Designing a minibinder for tubulin-specific chaperone A

How can a small protein grip a helical surface crowded with charges of both signs? This site on tubulin-specific chaperone A from Russulaceae mixes them with scattered nonpolar side chains, and a binder must compensate any charge it takes away from water.

The target sequence: MSDSAATRRQLKIKAGVVKRYQKELALYRTEVVENERKLRSFTDTAASTNEGESWDVRNAASLVRESENMVRDTTTRLERAAGELEDLLKSAKRNAELEQDPQLRNAETVLAAVSSA

The starting minibinder, 65 residues long: MSMKEVLIENLIKIIERILEHIRDYLDYVAENGGEIDPDAAENVMDAIGRLARRFSRVFKILKSS

Predicted structure:
Amino acid sequence: MSDSAATRRQLKIKAGVVKRYQKELALYRTEVVENERKLRSFTDTAASTNEGESWDVRNAASLVRESENMVRDTTTRLERAAGELEDLLKSAKRNAELEQDPQLRNAETVLAAVSSA
Amino acid sequence: MSMKEVLIENLIKIIERILEHIRDYLDYVAENGGEIDPDAAENVMDAIGRLARRFSRVFKILKSS
């Protein structure tokens, strides 16, 4: 495999990893919002029925914490993966054979989406 | 919807996400002529592992409710 072909392959793989983490992060952020709504609903129900300790409220709170932990973990993984892709992209831009390569353009697009998030 | 139903819905969604990762990975392998990249495979397996551990934690909440 040529050096340019190897770099092209690595750009594709690392961009895919970044895109996957970005998709996962968006999903977990949506889950936090959904689980917070459920927690509020169960909290309102517990207040209206005068229940001082509600297993439903505690369990809904646990789901919020689970989603928040996933957001935090996925954010860290995304940052690490994006840094690796950025380093590879900088190296790849020094290779004239890759200047117009679609995988180089894709990596730029993927990194731009991460920075704007 | 009861809290138990919420937990079961979440467990089902976790399974669906695991299957999505598997499907996406197999589509990637097919697109690349069946070639297995160790780094791509490891990333997918790590994602599935994290979801399996999440499944276990949510199931423990359901079991205790």

All structures here are computed, and each effect on binding is inferred from a model's assessment of the interface, not measured. Each mutant is made from the best design so far and compared with it, and its edits carry forward only if it does better.

What happens if we change the binder's arginine 17 to glutamine, tyrosine 28 to glutamate and alanine 52 to leucine?

Prediction: These edits are expected to strengthen binding, and all are kept. In the first helix, Gln17 replaces a salt bridge to target Glu31 with a hydrogen bond, while Glu28 trades packing against target Lys12 for a salt bridge to target Arg20. Leu52 makes no steady contact, and no single edit can take the credit.

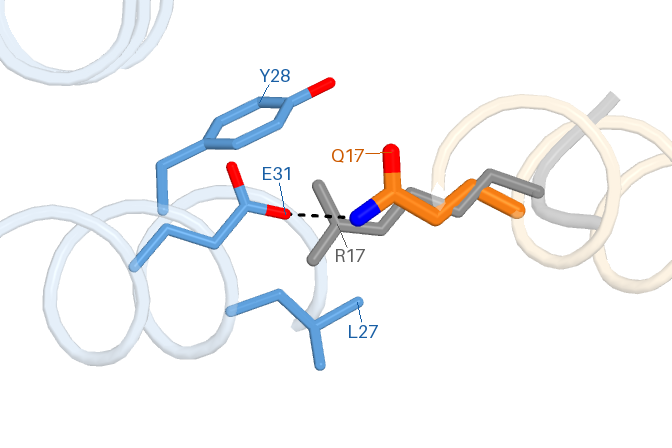
Arginine 17 to glutamine, with the old side chain gray, the new one orange, and target Leu27, Tyr28 and Glu31 blue. Here and below, any dashes link polar atoms that lie close in one sampled model; some don't hold up in repeat predictions, and the text doesn't count them.

What about aspartate 46 to lysine and leucine 51 to serine, both in the second helix?

Prediction: The pair is predicted to strengthen binding and carries forward. Leu51 only grazes target Tyr28, and neither new residue holds a contact, so any benefit is probably indirect. Elsewhere, binder Arg50 and Arg54 settle against target Tyr21 and Tyr28, respectively.

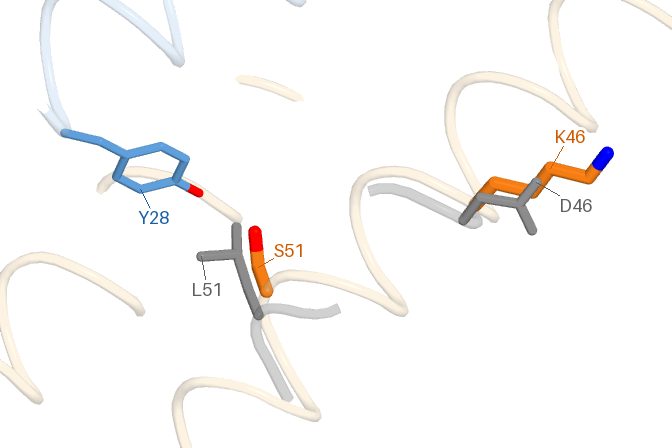
Leucine 51 to serine and aspartate 46 to lysine, with target Tyr28.

How does a mutant fare with methionine 3 to leucine, valine 44 to isoleucine and arginine 50 to tyrosine?

Prediction: Modelled binding weakens sharply. Leu3 keeps methionine's partners, including target Phe42, and position 44 still only brushes target Arg20. Tyr50 stays against target Arg77 but loses target Tyr21 and the salt bridge to target Glu24, which may contribute.

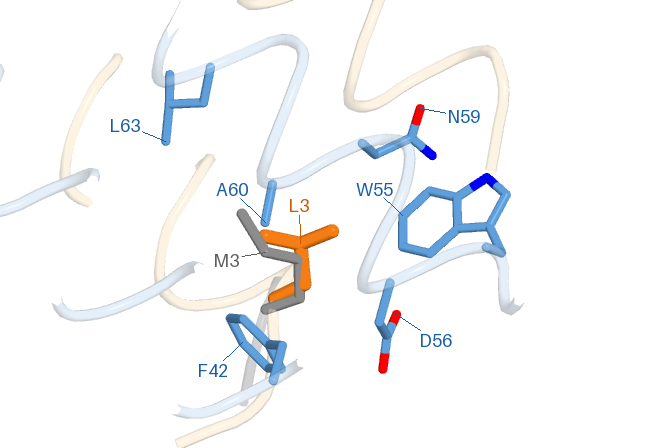
Methionine 3 to leucine, with target Phe42, Trp55, Asp56, Asn59 and Ala60.

What follows from methionine 1 to isoleucine and valine 58 to leucine?

Prediction: This mutant is predicted to weaken binding. Position 1 hardly reaches target Phe42 either way. Leu58 keeps target Leu63 and also meets target Glu66, but binder Asn10 loses its packing on that leucine, suggesting that extra bulk disturbs the fit.

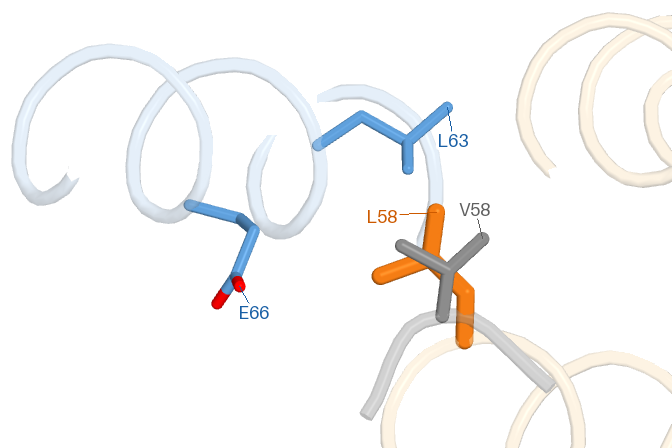
Valine 58 to leucine, with target Leu63 and Glu66.

And if we change glutamate 20 to histidine and alanine 47 to lysine?

Prediction: Much weaker binding is expected. His20 gives up the salt bridge to target Lys23. Where alanine scarcely touches the target, Lys47 pairs with target Glu24 but also brings its positive charge near target Arg20, so repulsion may offset the attraction.

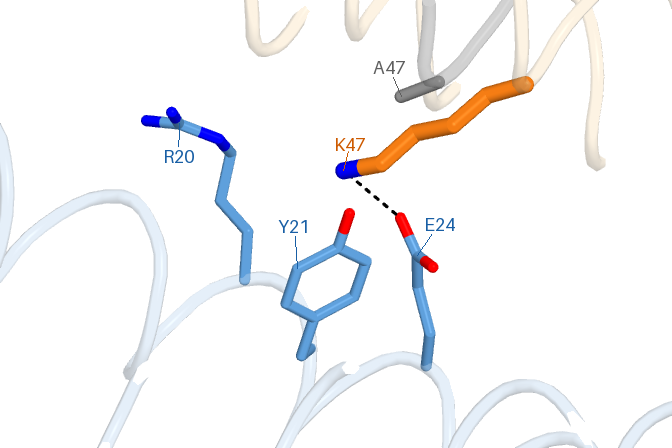
Alanine 47 to lysine, with target Arg20, Tyr21 and Glu24.

What do leucine 7 to phenylalanine, glutamate 9 to isoleucine and arginine 57 to lysine do together?

Prediction: Computed binding stays about the same, so the edits are left behind. Phe7 retains target Leu63 and adds target Asn59, while positions 9 and 57 lose their salt bridges to target Lys38 and Glu66. Either those bridges matter little or the new packing compensates.

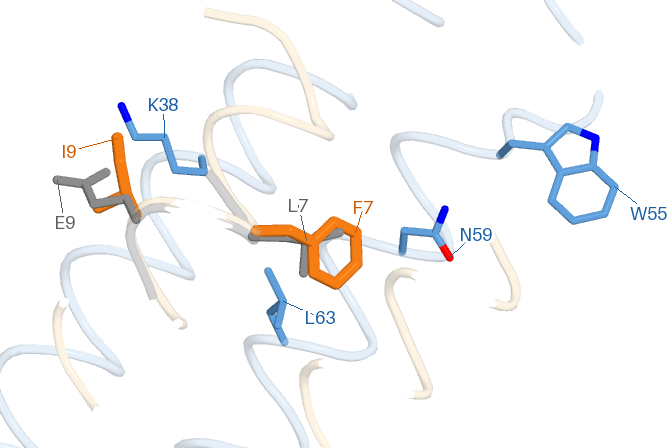
Leucine 7 to phenylalanine and glutamate 9 to isoleucine, with target Lys38, Asn59 and Leu63.

Where do lysine 4 to arginine, glutamine 17 to arginine and serine 65 to aspartate take us?

Prediction: They are predicted to weaken binding greatly. Position 4 loses its packing on target Trp55, which position 65 still touches. Arg17 regains the salt bridge to target Glu31 in place of a hydrogen bond to target Tyr28, so a restored ion pair is no guarantee of improvement.

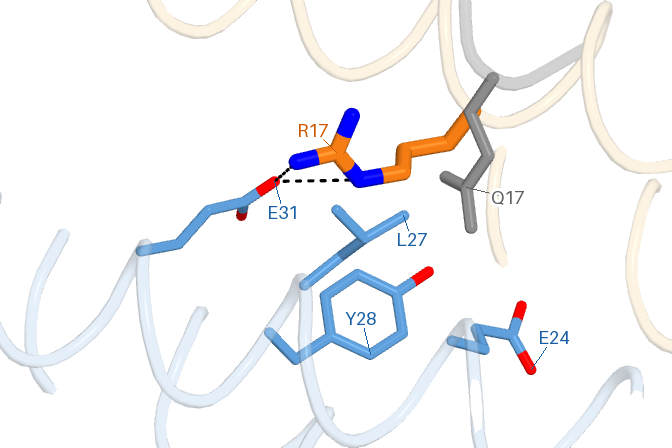
Glutamine 17 to arginine, with target Leu27, Tyr28 and Glu31.

What would you expect from glutamate 20 to isoleucine, aspartate 37 to tyrosine and arginine 54 to serine?

Prediction: Binding is computed to weaken. Ile20 lets go of target Lys23, and Tyr37, in the loop, rests on target Arg9 without pairing with its charge. Ser54 keeps target Met70 but replaces salt bridges to target Glu31 and Glu66 with a hydrogen bond to the latter. Lost charge pairing is a plausible cause.

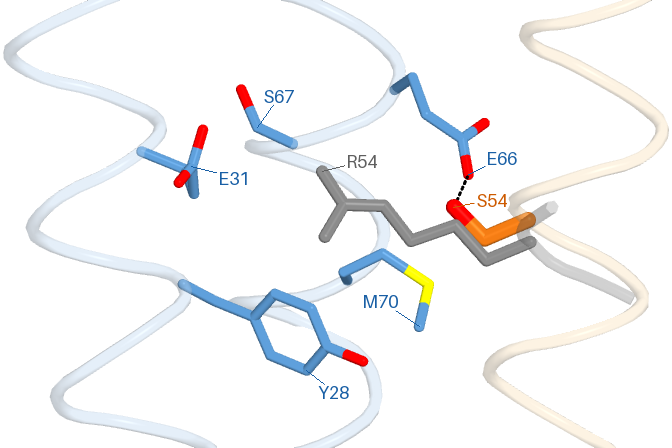
Arginine 54 to serine, with target Tyr28, Glu31, Glu66 and Met70.

How about leucine 7 to alanine, asparagine 32 to leucine and alanine 47 to lysine?

Prediction: The combination is expected to weaken binding. Ala7 no longer reaches target Leu63, and Leu32 exchanges a hydrogen bond to target Lys12 for packing on target Arg9 and Ile13. Lys47 again pairs with target Glu24 while approaching target Arg20, a possible recurring liability.

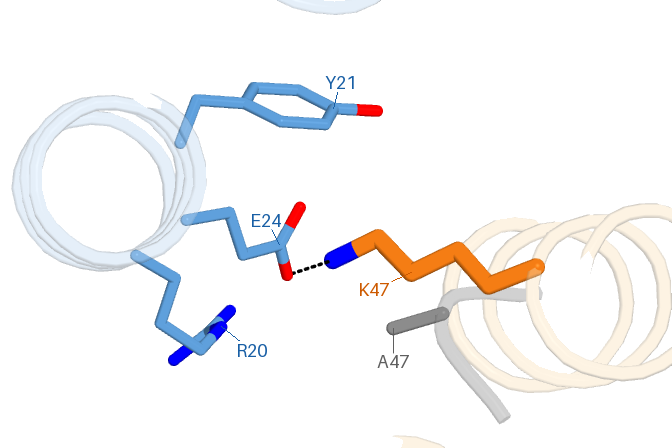
Alanine 47 to lysine, shown with target Arg20, Tyr21 and Glu24.

What comes of valine 6 to isoleucine with aspartate 24 to asparagine?

Prediction: Weaker binding is predicted. Ile6 lies against target Lys38 and Phe42 just as valine does. Asn24 has nearly aspartate's shape but no charge, and its lost salt bridge to target Lys23 is the more visible suspect.

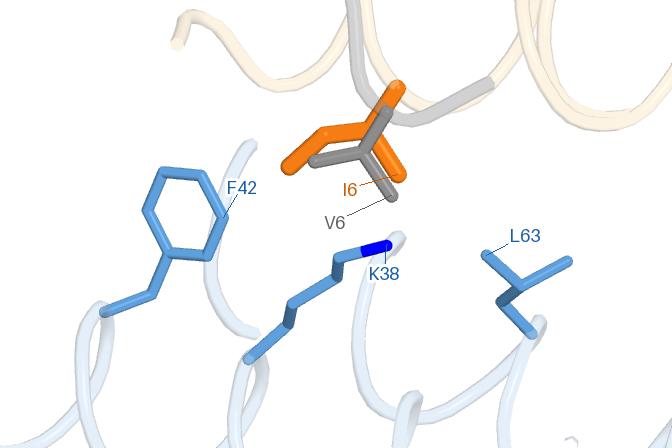
Valine 6 to isoleucine, with target Lys38, Phe42 and Leu63.

What if we change asparagine 10 to methionine and arginine 50 to glutamate?

Prediction: Modelled binding is essentially unchanged, and neither edit is kept. Met10 touches target Glu31 as well as Leu63. Arg50 pairs with target Glu24 while facing the like charge of target Arg77; Glu50 reverses this, pairing with target Arg20 and Arg77 while facing target Glu24. Either charge seems to find both a partner and a penalty.

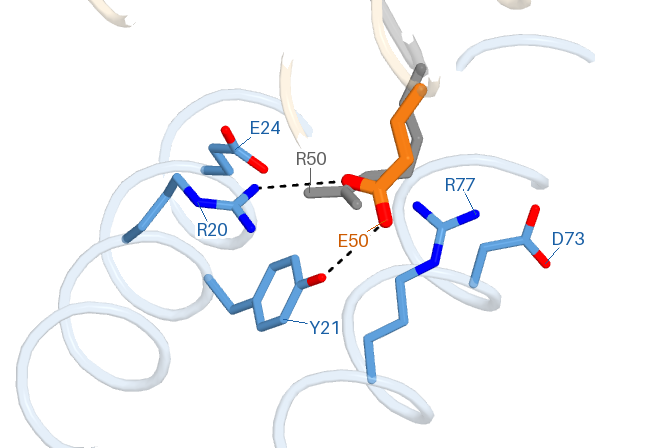
Arginine 50 to glutamate, with target Arg20, Tyr21, Glu24 and Arg77.

How does the interface respond to arginine 50 to tryptophan, arginine 54 to lysine and arginine 57 to serine?

Prediction: A large loss of binding is computed. Trp50 lies on target Met70, Asp73 and Arg77 but forms no salt bridge. Lys54 holds target Glu31 while losing target Tyr28, Met70 and Glu66, and Ser57 hardly reaches Glu66 either. Charge alone may not replace arginine's broad, flat tip at position 54.

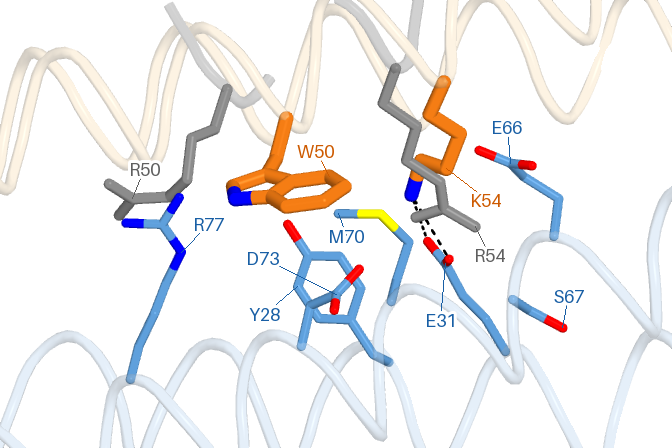
Arginine 50 to tryptophan and arginine 54 to lysine, with target Tyr28, Glu31, Glu66, Met70 and Arg77.

What is the effect of aspartate 24 to glutamine and glutamate 28 to glutamine?

Prediction: Together they are predicted to weaken binding. Gln24 loses the salt bridge to target Lys23, while position 28 only skims the target before and after. Removing negative charge beside this basic stretch is the likely cost.

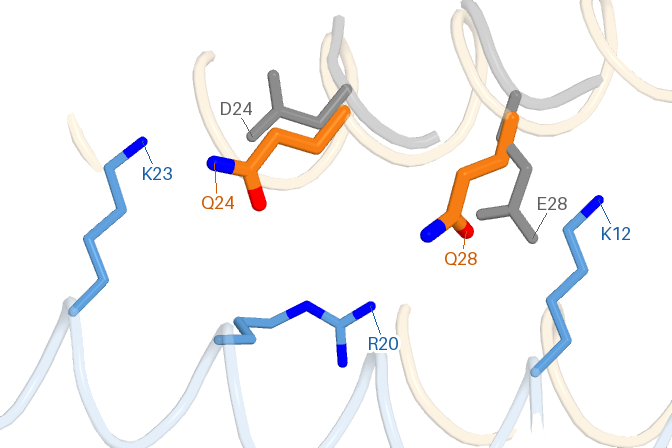
Aspartate 24 to glutamine and glutamate 28 to glutamine, with target Lys12, Arg20 and Lys23.

And arginine 50 to tyrosine combined with arginine 54 to glutamate?

Prediction: Binding is expected to weaken. Tyr50 packs against target Tyr21 and Arg77 without the bridge to target Glu24. Glu54 still lies on target Tyr28 and Met70, but forfeits arginine's salt bridges and sits near target Glu31, which probably repels it.

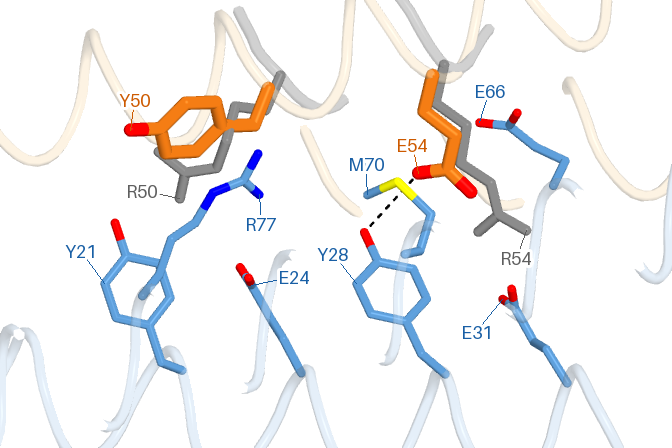
Arginine 54 to glutamate and arginine 50 to tyrosine, with target Tyr21, Tyr28, Glu31 and Arg77.

What do we get from asparagine 10 to glutamine and leucine 19 to glutamate?

Prediction: This mutant is predicted to strengthen binding and becomes the best design so far. Gln10, one carbon longer, keeps target Leu63 and reaches a hydrogen bond with target Glu31. Position 19 has no steady contact in either form, though an indirect contribution remains possible.

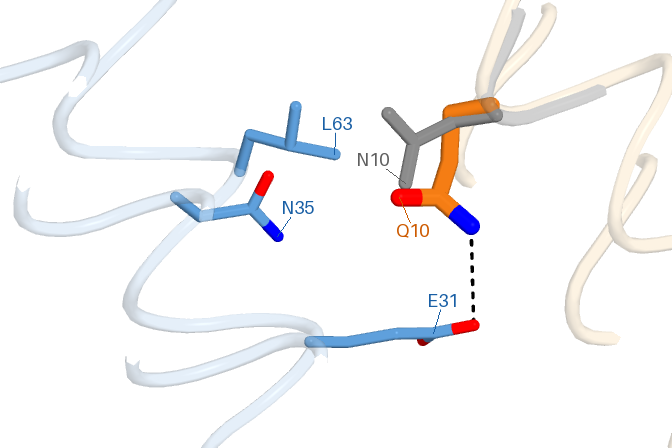
Asparagine 10 to glutamine, with target Glu31, Asn35 and Leu63.

How do aspartate 24 to tryptophan, alanine 47 to tryptophan and valine 58 to tyrosine fare?

Prediction: Computed binding weakens markedly. Trp24 swaps the salt bridge to target Lys23 for packing on target Lys19 and Arg20. Trp47 presses on target Glu24, and Tyr58 extends from target Leu63 to Glu66. The rings may be covering charges without compensating them.

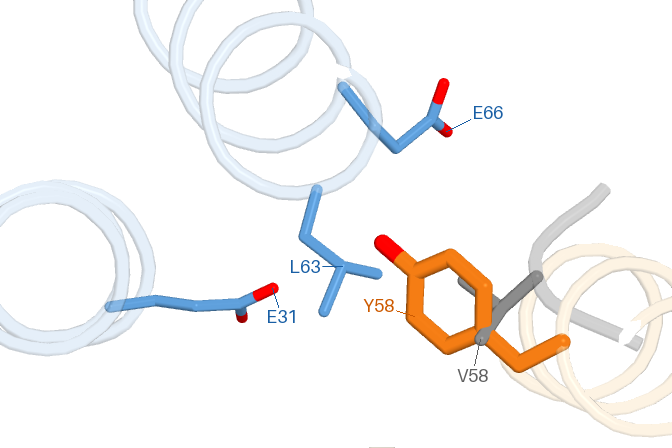
Valine 58 to tyrosine, with target Glu31, Leu63 and Glu66.

What happens with glutamate 9 to methionine and arginine 50 to serine?

Prediction: The edits are expected to weaken binding. Met9 drops the salt bridge to target Lys38. Ser50 hydrogen bonds to target Arg77 but loses target Tyr21 and Glu24. Since an earlier mutant tolerates losing binder Glu9, the short serine is the likelier cause.

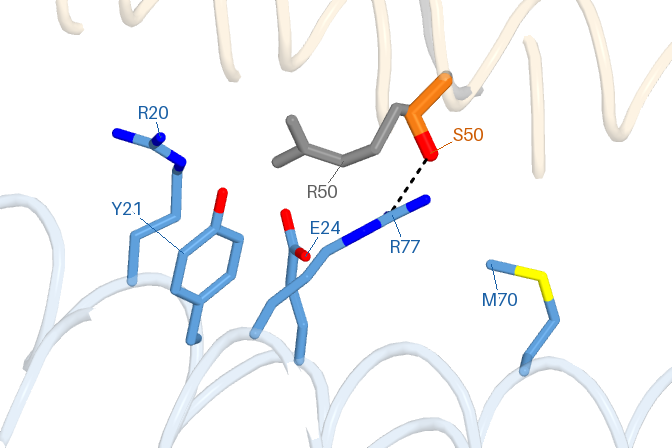
Arginine 50 to serine, with target Tyr21, Glu24 and Arg77.

The best design overall carries arginine 17 to glutamine, tyrosine 28 to glutamate, alanine 52 to leucine, aspartate 46 to lysine, leucine 51 to serine, asparagine 10 to glutamine and leucine 19 to glutamate. It is predicted to bind far more strongly than the starting design, with a confidently modelled interface.

Its sequence: MSMKEVLIEQLIKIIEQIEEHIRDYLDEVAENGGEIDPDAAENVMKAIGRSLRRFSRVFKILKSS

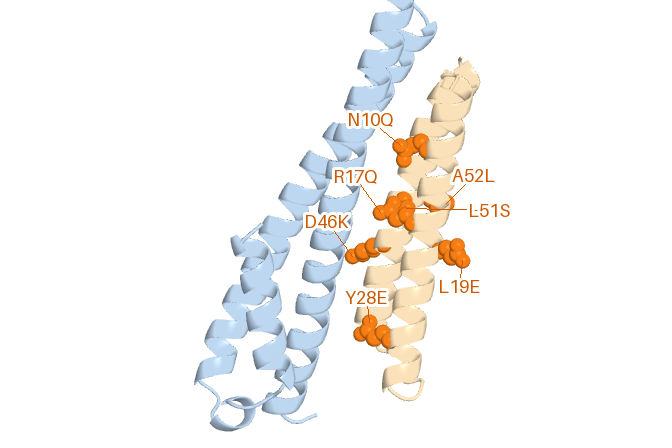
The final complex, with the target pale blue, the binder pale orange and side chains that differ from the start as orange spheres.

So what does this target want? With every edit tested in company, the lessons are inferences. The predictions favor nonpolar binder residues at 3, 6, 7 and 58 over target Phe42 and Leu63, and glutamines at 10 and 17 that both pack and hydrogen bond near target Glu31 and Tyr28. They favor acids at binder 20, 24 and 37, facing target Lys23 and Arg9, and arginine at 54, lying across target Tyr28 and Met70 while pairing with target Glu31 and Glu66. Binder position 50 appears to suit a charged side chain, arginine or possibly glutamate.

The predictions argue against enlarging binder Ala47 or Val58, putting an aromatic ring or serine at 50, or removing the acids opposite target Lys23. Before adding any salt bridge to this surface, check which charge lies next to the partner.